Student: The target is the SUKH-3 immunity protein of a toxin-antitoxin system from Actinomycetes.

Target sequence: MTRAAATGYDGLSSRQPPESELRAFLRDCFALGDEELFVGHADRVTEALAAIPADARFAAFCTYREVSGHFAMAFDVGIEGRLAERVGRREFAVRLAACFATYVLYGDTEPPGLWSLIRPDGSHLLAALHEDDDRYLLDVVTAPLPDKPGVRVDESLWQVH

Starting minibinder: SKLEELREGGNYTKEEVVELFEEIIEEVEEALENGILPRELAEMMIKVAKRLKELAKEGMIQEKFAVRVLIEKYETFEEARRRR

This is the structural model for those sequences.
């Protein structure tokens, strides 16, 4: 038996949408029925799963939690491989950023240590991130962020491997 | 203790996470059989741990998230044991 491996689209968002809006976004993005999608706060997954039938099967499993600094929400969306083949990680981040008018940060660069940062208009930057517990601060980005003028700009990050 | 080990642990693989869920299920089942845990609590813990184990096997949850939940469950388990 062979199936496409599941994958995770994890990242940070500068805004925290209401859970119902996050659910609606995920349903639309992946074309899912309500029964195929779990969305819940990371600290309340146990209670939420206890209330769901033991045989429920999820095509997407999203958890989120509050963070601080330049970002307000951390998210983790596990999806079946067939969904990842249809909507890639960058496309997901672009749709999320547009839907909630938010910055989205995710990791997919080589080498590790830099992050992709998607602006609400869908443009793609590189960023260096400082993390301390649940506090996330943009250290350096590849283009100016008008609403975050203290963040240093260094276009040469595009040349690092 | 297992709780201290989890808190100090680094990165866990998917296989290790699945094994950790199997271990806590067995520990809770043994505690239920021995009258150490209330039945309602033990049954809920087993149900959810089995669901999370399957999600981890499928790759639907990150290992770091799974470990966070395991820590929470061991904390609940230790608290319940203390009250008995």
């Amino acid at each position: 038996m062979t199936r496409a491996a599941a994958t995770g689209y994890d990242g940070l968002s500068s805004r925290q949408p209401p859970e119902s809006e996050l659910r609606a976004f995920l349903r639309d993005c992946f074309a899912l029925g309500d029964e195929e999608l779990f969305v819940g706060h990371a600290d309340r997954v146990t209670e939420a799963l206890a209330a769901i039938p033991a045989d429920a099967r999820f095509a997407a499993f999203c958890t989120y939690r509050e963070v601080s600094g330049h970002f307000a929400m951390a998210f983790d969306v596990g999806i079946e491989g067939r969904l990842a083949e249809r909507v890639g990680r960058r496309e997901f981040a672009v749709r999320l950023a547009a839907c909630f008018a938010t910055y989205v940060l995710y990791g997919d660069t080589e080498p590790p240590g830099l992050w992709s940062l998607i602006r609400p208009d869908g443009s793609h930057l590189l960023a260096a991130l400082h993390e301390d517990d649940d506090r996330y601060l943009l250290d350096v980005v590849t283009a100016p962020l008008p609403d975050k003028p203290g963040v240093r700009v260094d276009e040469s990050l595009w040349q690092v491997h | 203790s297992k709780l201290e080990e989890l808190r100090e642990g680094g990165n866990y693989t998917k296989e290790e996470v699945v094994e950790l869920f199997e271990e806590i299920i067995e520990e809770v089942e043994e505690a239920l059989e021995n009258g150490i845990l209330p039945r309602e609590l033990a049954e809920m813990m087993i149900k959810v741990a089995k669901r999370l184990k399957e999600l981890a096997k499928e790759g639907m949850i990150q290992e770091k998230f799974a470990v966070r939940v395991l820590i929470e469950k061991y904390e609940t388990f230790e608290e319940a044991r203390r009250r008995r």

All structures and effects on binding here are computational predictions, not measurements.

Does Leu55Phe + Arg68Tyr in the binder leave the target bound more firmly?

Tutor: No, far less firmly, by prediction. Binder Arg68 forms a salt bridge with target Asp43; tyrosine offers a hydrogen bond instead and rests against target Ala42 and Arg65. Binder Phe55 adds contact with target Phe58, but binder Gln62 lets go of target Asp10. The lost charge pairing may matter, though either substitution could be responsible. The starting design remains the baseline.

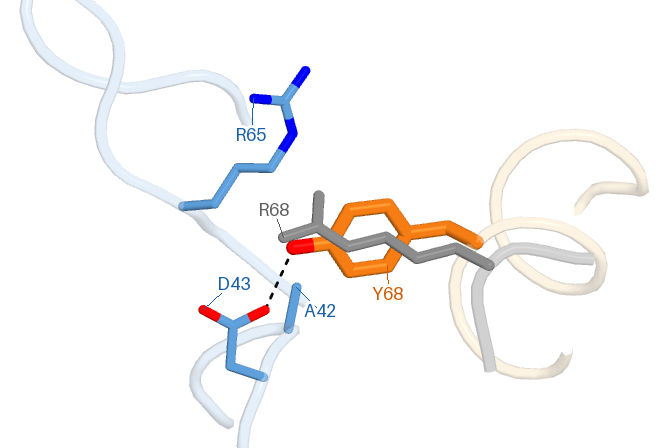
Arg68Tyr, with the old side chain gray, the new one orange, and target Ala42, Asp43 and Arg65 blue. The close-ups each come from a single predicted structure, whose polar contacts are dashed; the description keeps to bonds found in a majority of the models.

Student: Is the Val48Ala + Lys73Gln variant worth synthesizing for tighter binding?

Tutor: Likely yes: predicted binding improves. In binder helix 3, Val48 touches target Thr46, Leu49 and Ala50, while alanine keeps Thr46. In helix 4, Gln73 hydrogen-bonds to that threonine, which lysine only grazed. Binder Met44 also gains target Thr46 and Glu47. A closer fit, the new bond or both may help. This becomes the baseline.

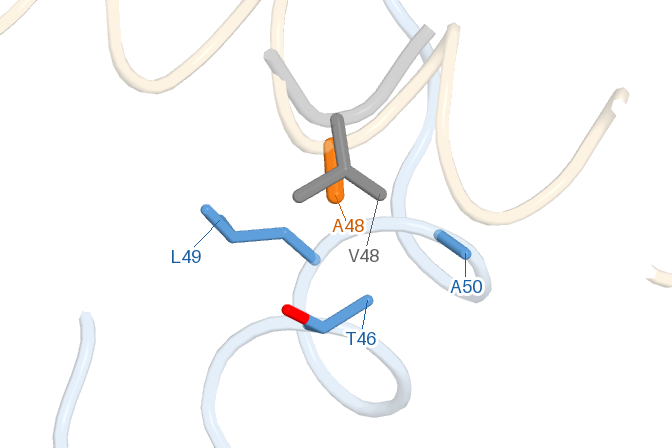
Val48Ala beside target Thr46, Leu49 and Ala50.

Student: Does Lys47Val + Phe65Leu raise, lower or preserve binding?

Tutor: It raises predicted binding. That happens even though valine gives up lysine's hydrogen bonds to the target backbone at Ala50 and Ile52. Binder Leu65 keeps target Ala42 and Thr63 but leaves Val45, which binder Val69 picks up. Perhaps the smaller leucine lets helix 4 settle better. Both substitutions carry forward.

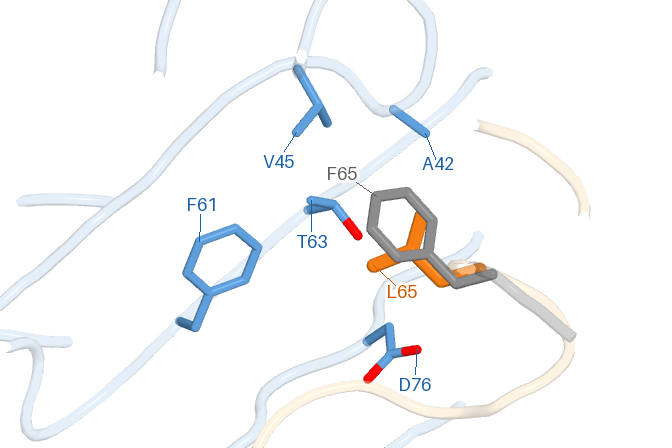
Phe65Leu among target Ala42, Val45, Phe61 and Thr63.

Student: Does Leu55Thr + Glu58Ile strengthen binding?

Tutor: No, modelled binding gets weaker. Binder Leu55 lies against target Phe58 and Phe61, whereas threonine reaches only Phe61. Binder position 58 hardly meets the target either way, so the likelier cause is that a short, polar side chain covers those aromatic rings poorly. The baseline stays.

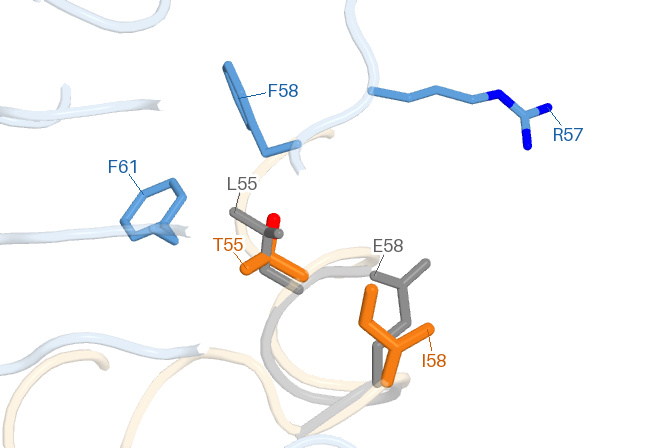
Leu55Thr + Glu58Ile near target Arg57, Phe58 and Phe61.

Student: What would you expect from Arg51Leu + Leu52Ile?

Tutor: Expect much weaker binding, with no reliable placement of the binder. In the baseline, binder Arg51 hydrogen-bonds to the backbone of target loop residues Ile52, Pro53 and Ala56, which a leucine side chain cannot do. Binder Leu52 sits against target Val45 and Leu49, where isoleucine's different branching might also fit poorly. Neither substitution is kept.

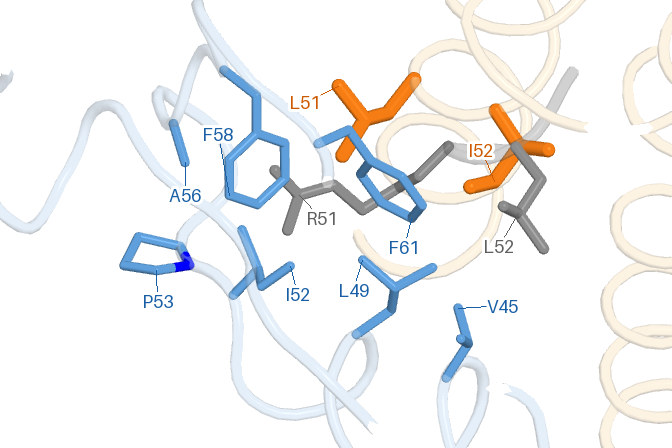
Arg51Leu + Leu52Ile with target Val45, Leu49, Ile52, Pro53 and Ala56.

Student: I'm curious whether Ala48Ser + Arg51Met holds the target more firmly than the baseline does.

Tutor: No, the predicted hold is far looser, so the baseline stands. Methionine is long but lacks arginine's hydrogen-bond donors, and it merely brushes the target loop. Serine keeps target Thr46 but loses a contact that alanine makes with Leu49 in this baseline. Losing the backbone bonds is a plausible cause, though serine may contribute.

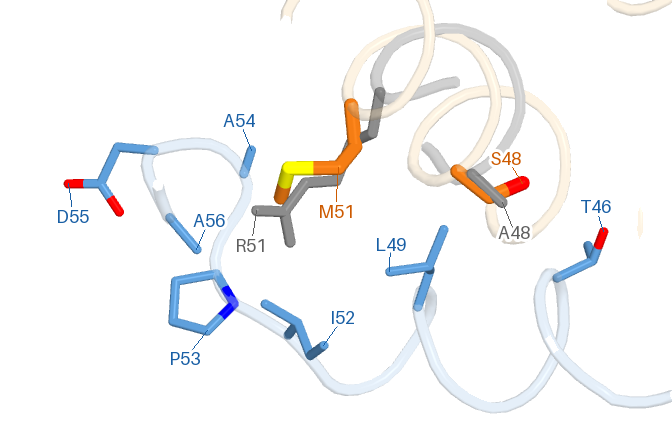
Ala48Ser + Arg51Met with target Thr46, Leu49, Ile52, Pro53 and Ala56.

Student: Would Leu65Arg + Glu72Ile be worth making for a tighter binder?

Tutor: Probably not; computed binding looks unchanged. The new arginine loses leucine's packing against target Ala42 and Thr63 and sits near the target's own positive Arg65. Meanwhile, isoleucine removes a negative charge beside target Asp43, and binder Glu58 gains a salt bridge to target Arg57. Costs and gains may cancel. The variant is set aside.

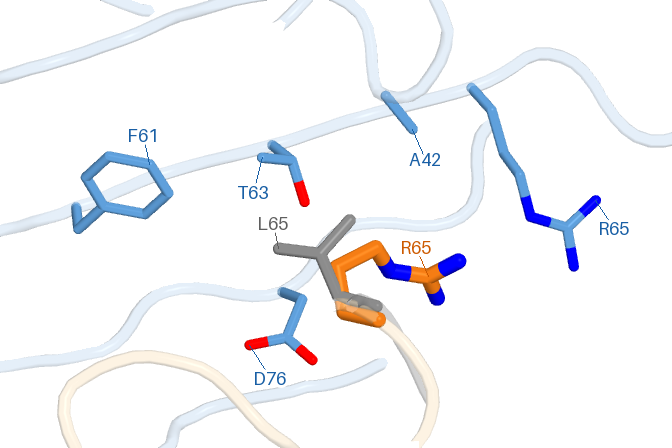
Leu65Arg near target Ala42, Thr63 and Arg65.

Student: Is binding raised, lowered or preserved by Gln62His + Arg68His?

Tutor: It is roughly preserved in the prediction. Binder His62 loses glutamine's hydrogen bond to target Asp10 and only skims Asp76. Binder His68 trades the salt bridge with target Asp43 for a hydrogen bond and touches target Ala42. It also avoids placing like charges together at target Arg65, which may compensate. The baseline is unchanged, but that salt bridge appears replaceable.

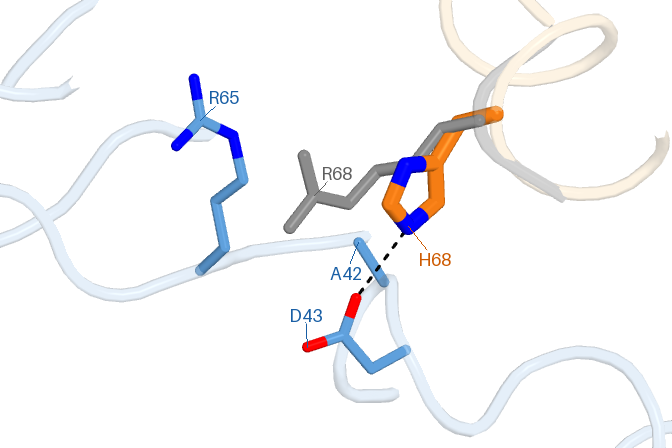
Arg68His beside target Ala42, Asp43 and Arg65.

Student: Does Arg68Met + Glu72Pro make binding stronger?

Tutor: No, predicted binding gets much weaker, and the binder docks differently. Both positions lose target Asp43: methionine lies against target Ala6 and Thr7 instead, and proline has no lasting contact. Proline lacks the backbone hydrogen that a helix uses for bonding, so it may distort helix 4, while methionine offers the aspartate no polar partner. Both are dropped.

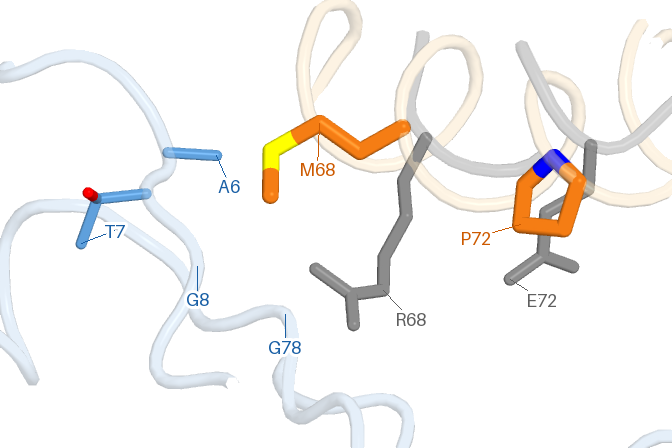
Arg68Met + Glu72Pro near target Ala6, Thr7 and Gly8, with the old binder laid onto the new pose.

Student: What should happen with Leu52Asp + Met60Gln?

Tutor: Expect far weaker binding; no dependable bound arrangement emerges. In the baseline, Met60 reaches from a binder loop to target Ala6, Ala59, Ala60, Gly78, Ile79 and Glu80. Glutamine makes that side chain polar, and aspartate would put a charge against target Val45 and Leu49. Shielding either from water is probably costly. The baseline stays.

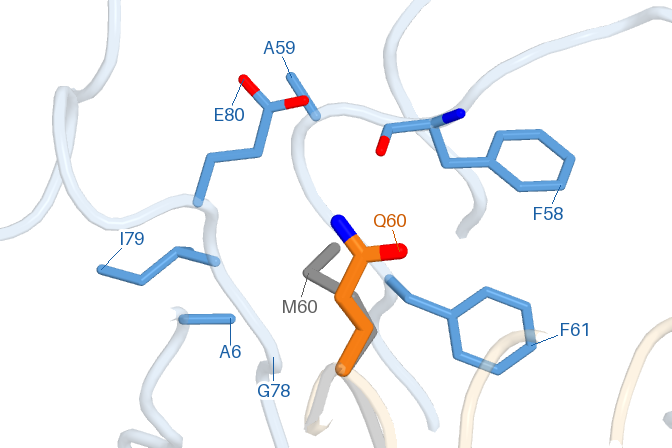
Met60Gln near target Ala6, Ala59, Gly78 and Ile79, with the variant laid onto the earlier design's pose.

Student: Would Leu52Trp + Met60Glu grip the target more firmly?

Tutor: No, much less firmly, as modelled. Tryptophan keeps target Leu49 but loses Val45. Glutamate hydrogen-bonds to the backbone of target Ala6 but abandons methionine's other partners. The binder shifts, and its Met44 loses target Thr46, Glu47 and Ala50. Extra bulk, new charge or both may displace it, and neither substitution is retained.

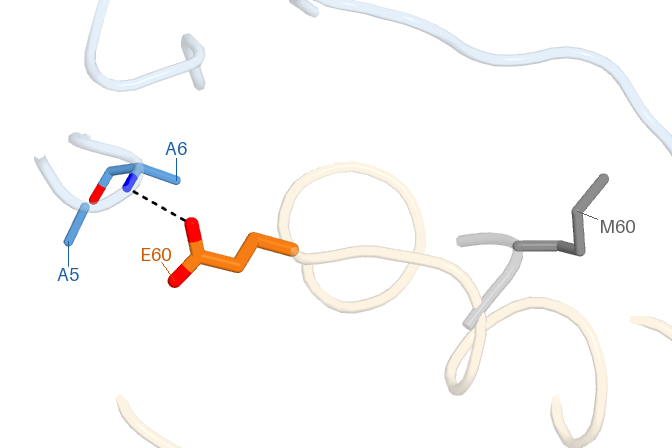
Met60Glu beside target Ala5 and Ala6, with the old binder laid onto the new pose.

Student: If I want tighter binding, is Met44Arg + Met60Arg worth synthesizing?

Tutor: No, it is predicted to bind far worse. Binder Arg44 keeps only target Ala50 of methionine's three partners, and binder Arg60 just grazes target Phe58, Gly78 and Glu80. Arginine is flexible too, but its charged tip probably prefers water to these surfaces. The baseline keeps both methionines.

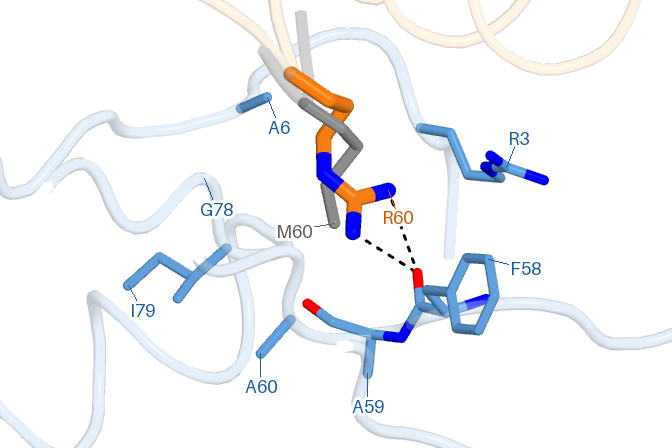
Met60Arg among target Ala6, Phe58, Ala59, Gly78 and Ile79.

Student: Tell me whether Gln62Ser + Phe77Ile raises, lowers or preserves binding.

Tutor: It raises computed binding. In the binder loop, Gln62 hydrogen-bonds to target Asp10 and leans on Asp76; the shorter serine bonds directly to Asp76, which may seat the loop better. Binder position 77 has no persistent target contact before or after, so contacts cannot explain any share it has in the gain. This variant becomes the baseline.

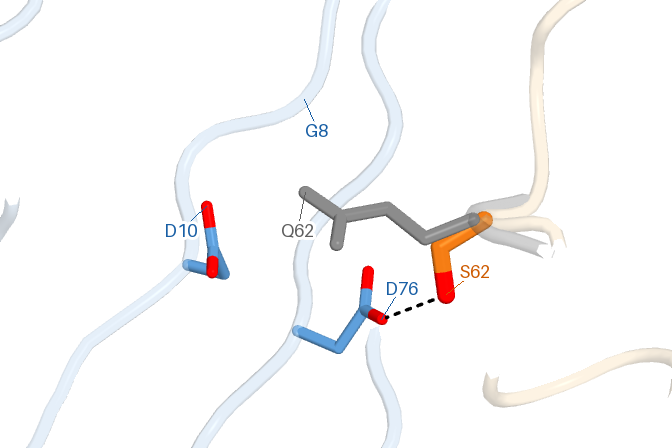
Gln62Ser with target Gly8, Asp10 and Asp76.

Student: Does Ala48Met + Arg51Ser strengthen binding?

Tutor: No, predicted binding falls sharply, and the binder cannot be placed with confidence. Serine is probably too short to reproduce arginine's bonds to the target loop, and methionine may crowd target Thr46, where alanine fits. Their effects cannot be separated here, and neither is adopted.

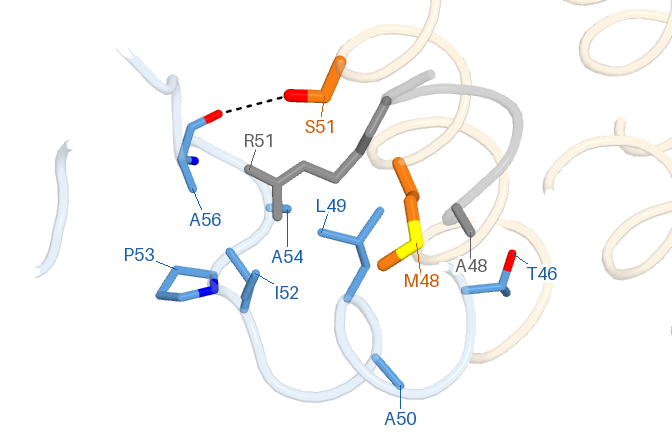
Ala48Met + Arg51Ser with target Thr46, Leu49, Ile52, Pro53 and Ala56.

Student: What would you expect if Leu55Asp + Leu65His were applied?

Tutor: Expect much weaker binding, again without a trustworthy bound structure. In the baseline, binder Leu55 covers target Phe58 and Phe61, and binder Leu65 meets target Phe61 and Thr63. Charged aspartate and polar histidine probably suit this aromatic patch poorly. I suspect the aspartate more, since an earlier variant tolerates arginine at binder position 65. The baseline stands.

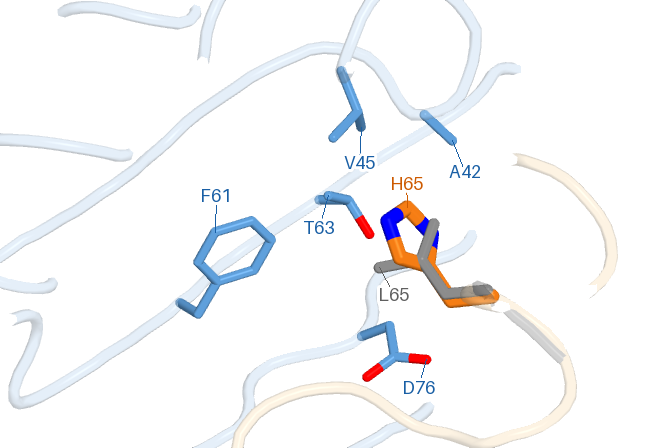
Leu65His near target Ala42, Phe61 and Thr63, with the variant laid onto the earlier design's pose.

Student: Which design comes out best overall?

Tutor: The one carrying Lys47Val + Val48Ala + Gln62Ser + Phe65Leu + Lys73Gln + Phe77Ile. It is predicted to bind far better than the start, with a confidently modelled interface.

Final sequence: SKLEELREGGNYTKEEVVELFEEIIEEVEEALENGILPRELAEMMIVAAKRLKELAKEGMISEKLAVRVLIEQYETIEEARRRR

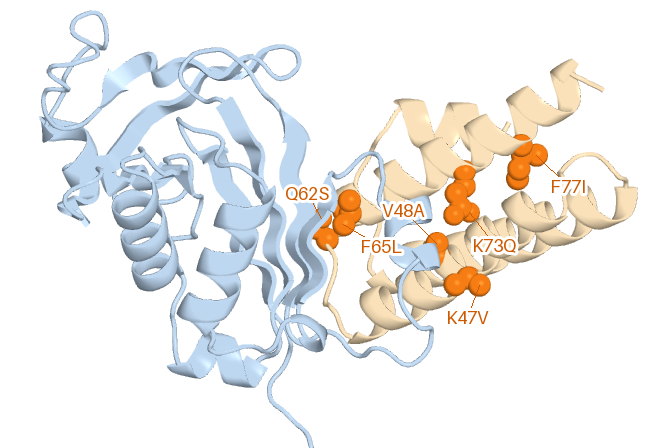
The whole final complex, with the target pale blue, the binder pale orange and side chains that differ from the start as orange spheres.

Student: So what does this target want from a binder?

Tutor: The predictions favor a nonpolar center: binder Met44 against target Thr46, Glu47 and Ala50; binder Leu52 and Val69 against target Val45; binder Leu55, Ile61 and Leu65 around target Phe61; and binder Met60 against the target strands at Ala60 and Ile79. Around it, they favor hydrogen bonds from binder Arg51 to the target loop backbone, binder Ser62 to target Asp76, and binder Glu72 and Gln73 to target Thr46.

Smaller side chains at binder positions 48, 62 and 65 accompany the gains, although substitutions come in pairs, so individual credit remains an inference. The predictions argue against replacing binder Arg51, putting charged or polar residues at binder positions 44, 52, 55 and 60, or introducing proline into helix 4.